# Mutating a minibinder against an alphaproteobacterial ester cyclase

The starting design was a minibinder of 87 residues, set against an ester cyclase from Alphaproteobacteria mainly through its second helix. All structures were computed, and every statement about binding rests on a prediction for the interface rather than a measurement.

Target sequence: MASFHDIATRWLDLWNGDTTALDAIVAESVITHAVLIGQVTEEPMIGRDALGSWIAQMQAAMPALRFSVEVGPLIDGDLIALRWRVQGEHGAARVSFTGTDMLRVAGERIVEYWVNSDTSLMMAQMQAASPPS

Starting binder: GPGAVAAAFDRALDAVREIARRAEANDRYRIVLESPGYRFEVFLEADDLGEISPEAVDRALLFLDFLKMQTAPDAEPPRLRVERSRR

Modelled complex:
Amino acid sequence: MASFHDIATRWLDLWNGDTTALDAIVAESVITHAVLIGQVTEEPMIGRDALGSWIAQMQAAMPALRFSVEVGPLIDGDLIALRWRVQGEHGAARVSFTGTDMLRVAGERIVEYWVNSDTSLMMAQMQAASPPS
Amino acid sequence: GPGAVAAAFDRALDAVREIARRAEANDRYRIVLESPGYRFEVFLEADDLGEISPEAVDRALLFLDFLKMQTAPDAEPPRLRVERSRR
């Protein structure tokens, strides 16, 4: 599955700032399943423009983010699964946490994306730097 | 107007910056963002000279920026509360 490995590589490039990958590997009608804080339903994010905007907002908020693959890519049928680590910096502050992506591919493009991030790990890192009251 | 969730986090970010400029010796601050479905707290503490370490300020800003990106834009917007105390 050379094209699936290429898609996985370009997916990480996208999250690491190569915005040309968005149109190359993501279908216009992509469905994104990311359960955000404060959501009471599991409604997905619809469309490539919405996904691209979400990625761009994260890059703008945390410009020193760097994603790497810890496990995978694992490929079975039309699915790519991988465990990633992200490292972020803001001045002297650092954060590092993990997550898992599942990507469904059709026509050499990602048509569906599921992500679970370990935000509890990130929050623990921030709280470990705060003194108790 | 603009997204109410994002605006609440922006006010919290501004509060961190203002606290870093205006803290007095031994001040302790608790910044709370609270909604029925979620609650976040950030703590900042000034030393004997009224200074909050740059690392603590940077970490609070990074944390709030991340939470802003991870909070659903259509969630119920949080209320911001800043509590000050002193040792």

Along that helix, binder L62, F63, F66 and M69 covered a largely nonpolar target surface that included M58, M62, V95, F97, M122 and M126. Binder Q70 and A72 formed backbone hydrogen bonds with I37 in a target loop, which Y38 and F40 on the binder's second strand also touched. Each mutant was compared with the baseline, the best design up to that point.

## 1. E45D+D58N+L67R

E45D+D58N+L67R was predicted to weaken affinity greatly. Binder E45 had rested on target P131, D58 had hydrogen-bonded to the backbone of target A92, and L67 had grazed target I37 and M122. The mutant could not be placed with confidence. A charged arginine beside those nonpolar residues may have been costly, but the mutations were not tested separately.

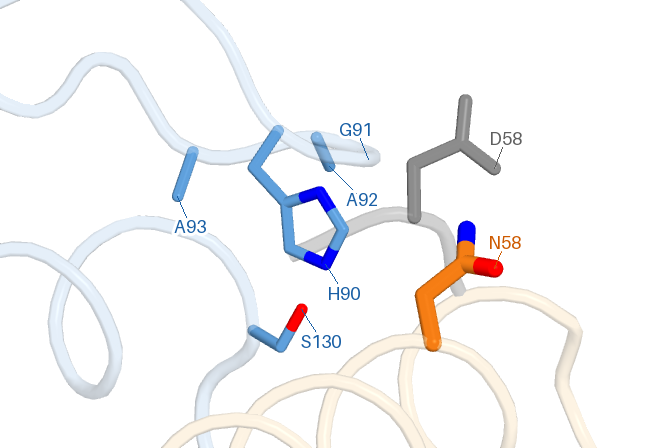
D58N near target H90 and A92, with the old side chain gray, the new one orange and target residues blue. These views use one predicted model apiece and draw its polar contacts as dashes; some don't hold up in repeat predictions, and the text doesn't count them.

## 2. R59Q

Here R59Q kept predicted binding steady. In the binder's helix, arginine had lain against target A93, M126 and A129, whereas glutamine hydrogen-bonded to the M126 backbone. Binder contacts with target S130 and P131 also lapsed, suggesting that neither these nor the positive charge was essential.

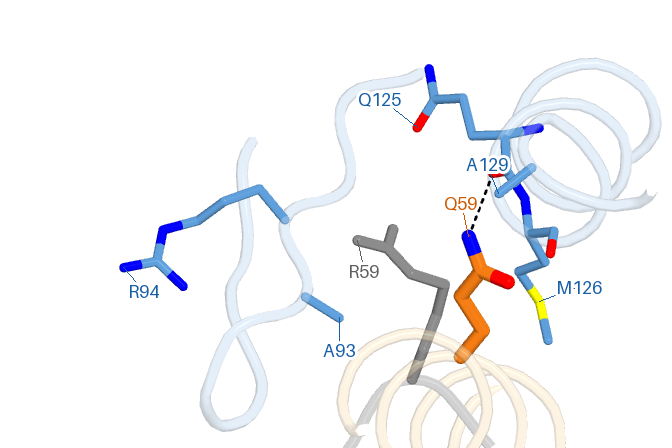
R59Q with target A93, M126 and A129.

## 3. L62T+F66H+Q70M

Given L62T+F66H+Q70M, the binder was expected to bind far worse. No reliable pose emerged. Binder L62 and F66 had together covered target M62, V95, F97 and M122, so more polar replacements plausibly suited this greasy patch poorly. The share due to Q70M remained unknown.

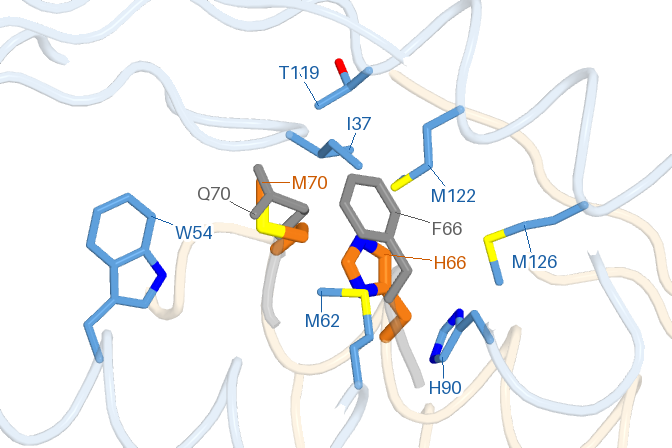
F66H and Q70M with target I37, M62 and M122.

## 4. F40L+M69Y+A72I

The F40L+M69Y+A72I form performed on a par with the baseline in the prediction, although it sat differently. L40 kept no stable hold on the target, Y69 met target A61 instead of Q57 and M58, and I72 touched target Q39 without the backbone bond to I37. The altered pose made individual effects hard to read.

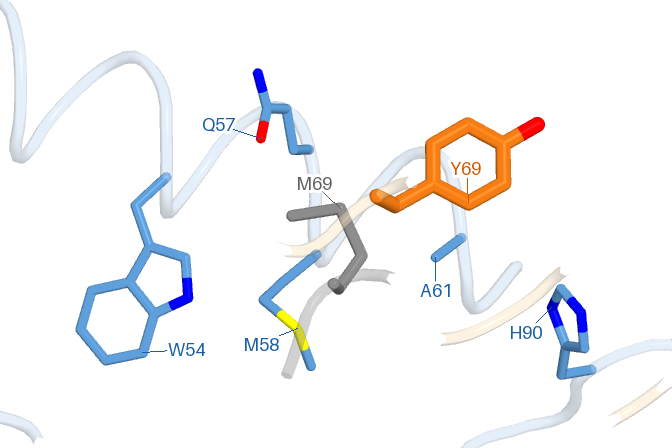
M69Y with target Q57, M58 and A61.

## 5. D58E+R59Y+T71M

One would expect D58E+R59Y+T71M to bind more weakly than the baseline. The mutations enlarged or reshaped side chains that had faced target H90 and A92, A93 and M126, and I37, respectively. With no trustworthy pose, the contacts could not explain the loss.

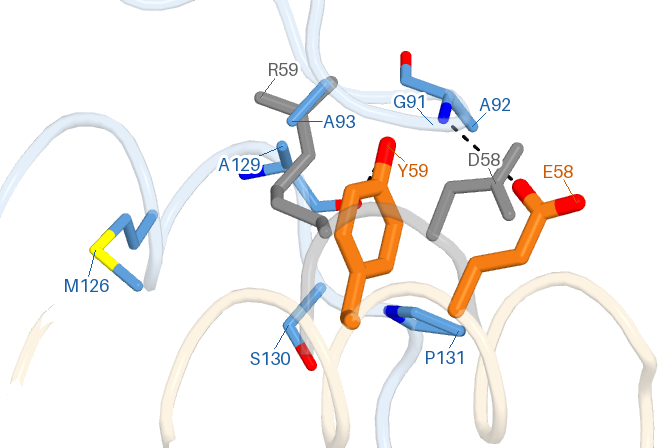
R59Y and D58E with target A92, A93, M126 and A129.

## 6. Q70F

Q70F improved predicted affinity and became the baseline. At the end of the binder's helix, phenylalanine retained the backbone bond with target I37 and added packing against target M58 and T119. Binder L67 also gained contact with target M123. The ring probably filled nonpolar space that glutamine had left unused.

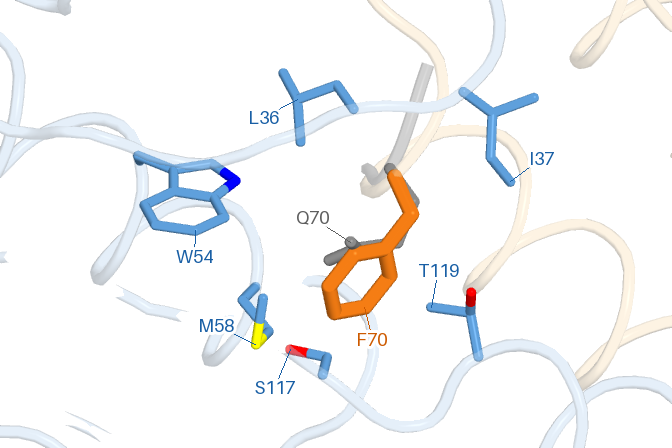
Q70F with target I37, M58 and T119.

## 7. Y38F+E41P+F66I

Here Y38F+E41P+F66I left computed binding about level. On the binder's strand, F38 kept target I37 but lost G38, and proline gave up a backbone hydrogen bond to target Q127. In the helix, I66 retained target M62, V95, F97 and M122, losing L65. A smaller hydrophobic residue thus seemed tolerable in this setting.

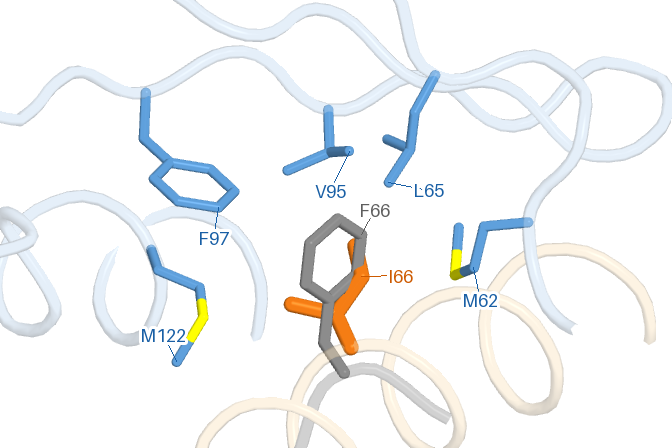
F66I with target M62, L65, V95, F97 and M122.

## 8. M69F

With M69F, the binder was expected to bind better, and the mutation was carried forward alongside Q70F. Methionine had touched target Q57 and M58; phenylalanine kept M58 and reached target W15 and W54. A rigid aromatic ring likely complemented these tryptophans better than a flexible chain did.

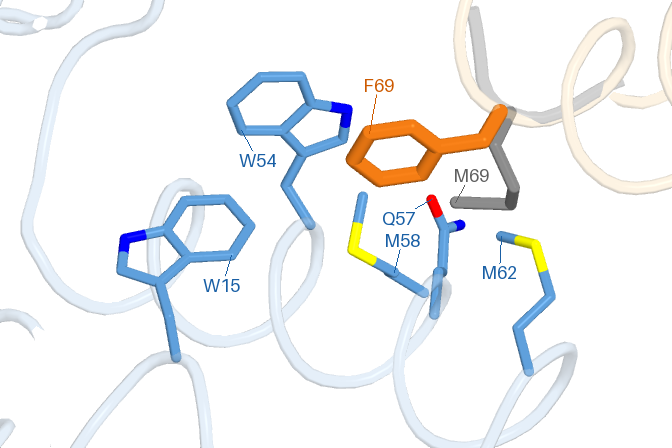
M69F with target W15, W54 and M58.

## 9. E41Y+E55D+A72L

The E41Y+E55D+A72L form fared far worse than the baseline in the model. Its placement was uncertain. Binder E41 had only brushed target Q127, and E55 had leaned on target A92. Binder A72, nestled against target L36 and Q39 and backbone-bonded to I37, appeared to have the most to lose, though this mutant could not establish that.

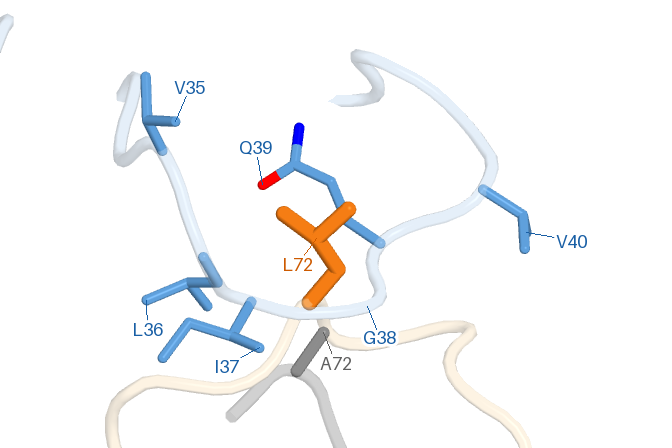
A72L beside target L36, I37 and Q39, with the mutant laid onto the earlier design's pose.

## 10. E55W

One would expect E55W to bind about as tightly as the baseline. The tryptophan, early in the binder's helix, kept target A92 and spread onto A129, S130 and P131. Extra contact near the target's possibly flexible tail evidently counted for little.

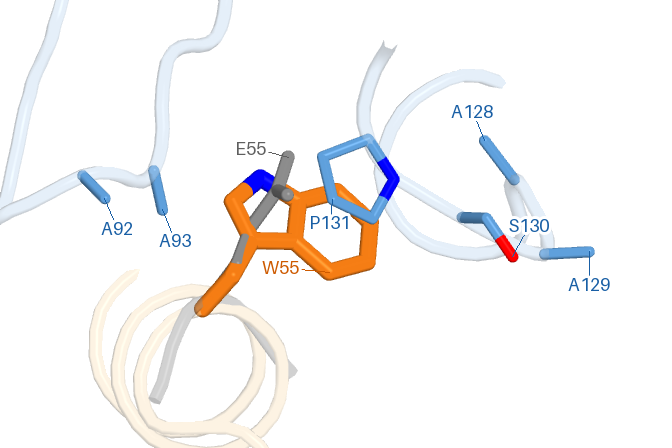
E55W with target A92, A129, S130 and P131.

## 11. F43R+L62A+F63W

F43R+L62A+F63W left predicted affinity essentially unchanged. R43, on the binder's strand, traded target S130 for P131 and S133. A62 kept only target H90, while W63 took over target A93 and V95, formerly covered by the leucine. The larger ring seemed to compensate for its shrunken neighbour.

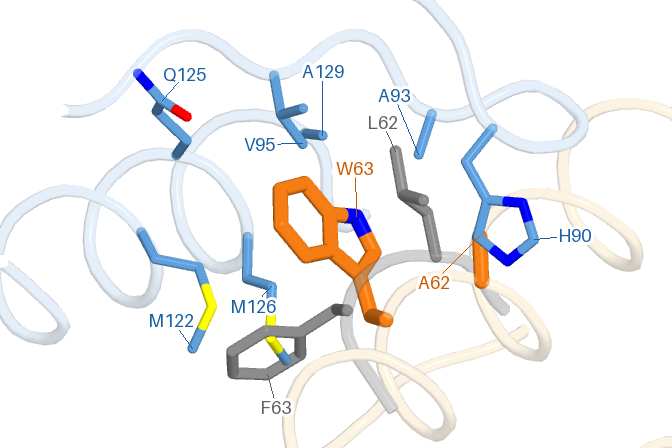
F63W and L62A with target H90, A93, V95 and M126.

## 12. F69W

Here F69W held modelled binding steady. Tryptophan kept the contacts with target W15, W54 and M58, adding Q57 and a hydrogen bond to the W54 backbone. The site accommodated the larger ring, but phenylalanine apparently already supplied most of the benefit.

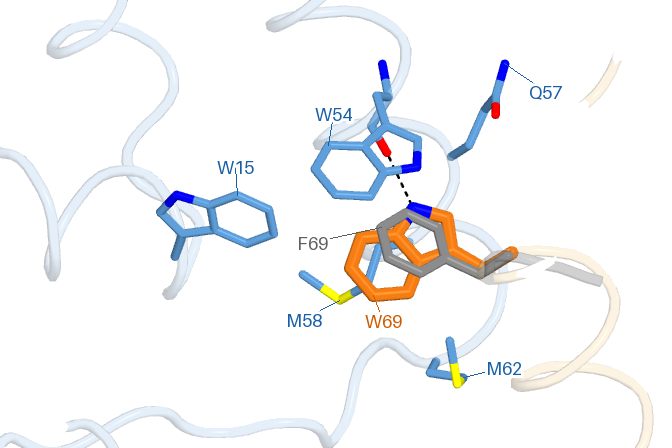
F69W with target W15, W54, Q57 and M58.

## 13. R59L+L62A+F63W

Given R59L+L62A+F63W, the binder was predicted to bind better, and all three mutations entered the baseline. Position 59 moved from target M126 and A129 to H90 and A93. A62 touched target M62 and H90, W63 spanned target M62, A93, V95, Q125 and M126, and binder D58 gained a hydrogen bond to H90.

Leucine may have completed the nonpolar packing around the alanine and tryptophan. However, mutant 11 shared that pair but also carried F43R, so the comparison did not isolate R59L.

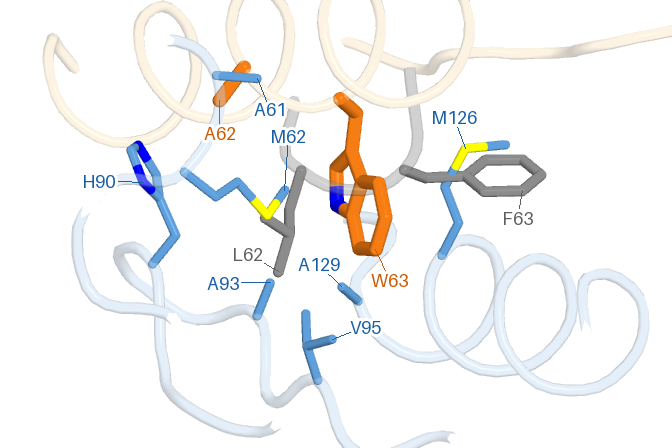
F63W and L62A with target M62, H90, A93, V95 and M126.

## 14. D58E+F66I+T71F

The D58E+F66I+T71F form fell far below the baseline in predicted binding. E58 lost the hydrogen bond to target H90, and I66 lost target M58, A61, L65 and F97, while F71 in the binder's loop settled on target I37 and G38. Since F66I had been tolerated in mutant 7, the accompanying mutations or the repacked helix presumably mattered.

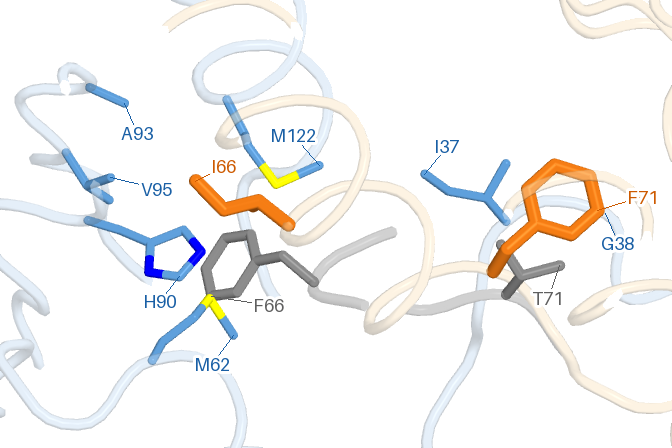
F66I and T71F with target I37, G38, M62 and M122.

## 15. Y38R+F69M+A75P

One would expect Y38R+F69M+A75P to bind much more weakly than the baseline. The model offered no dependable pose. Reverting to methionine removed the ring favoured beside target W15 and W54, but binder Y38 and A75, both neighbours of target G38, changed too and may have contributed.

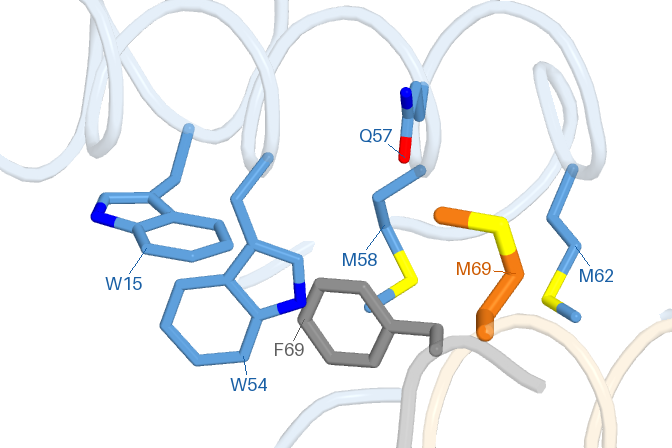
F69M with target W15, W54 and M58.

## 16. A72L

A72L alone sharply weakened predicted affinity. Leucine in the binder's loop kept target L36 but lost Q39 and the backbone bond with I37. The pose shifted, separating binder W63 from target M62 and V95, and binder D58 no longer bonded to target H90. Added bulk probably disturbed the close fit between the loops, which could also account for mutant 9. Isoleucine had likewise lost that backbone bond in mutant 4, where a different pose may have compensated.

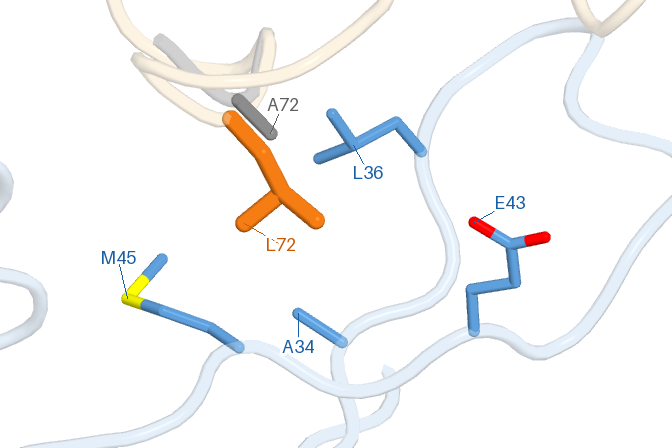
A72L with target A34, L36, E43 and M45, the old binder laid onto the new pose.

## 17. F40M+F66V+D74L

Here F40M+F66V+D74L lowered predicted binding steeply. No convincing pose remained. Binder F40 had covered target I37 and M123, F66 had filled the patch around target M62 and F97, and D74 in the loop had hydrogen-bonded to the side chain and backbone of target T41. Leucine's side chain cannot form such bonds, but lost aromatic packing was an equally plausible cause.

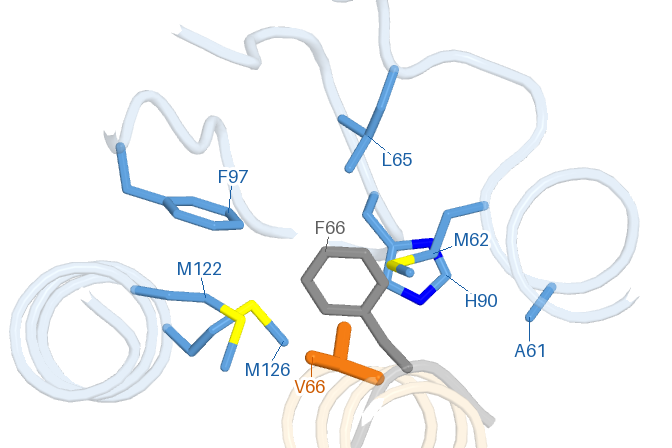
F66V with target M62, L65, F97 and M122.

## The final design

The best design carried R59L+L62A+F63W+M69F+Q70F. It had a confidently modelled interface and was predicted to bind far better than the start.

Final binder: GPGAVAAAFDRALDAVREIARRAEANDRYRIVLESPGYRFEVFLEADDLGEISPEAVDLALAWLDFLKFFTAPDAEPPRLRVERSRR

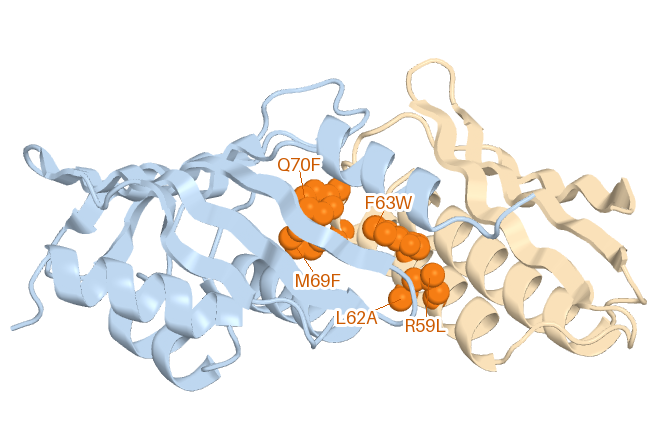
The final complex, with the target pale blue, the binder pale orange and side chains that differ from the start as orange spheres.

## What this target wants from a binder

The predictions favoured a helix with a broad hydrophobic face. The clearest gains came from phenylalanine at binder position 70, against target M58 and T119, and at 69, against target W15 and W54, where tryptophan served equally well. Binder L59, A62 and W63 were favoured as a set over target H90, A93, V95 and M126. Binder F66 occupied the centre, on target M62, F97 and M122; isoleucine was tolerated there in only one of its settings.

Around this core, the favoured design kept a small alanine at binder position 72, with backbone bonds from positions 70 and 72 to target I37. Binder Y38 and F40 also covered I37, while D58 and D74 hydrogen-bonded to target H90 and T41, although none of these was tested alone.

The predictions argued against leucine at binder position 72 and, less directly, against polar residues on the hydrophobic face or valine at 66. Added contact with the target's tail brought no predicted gain.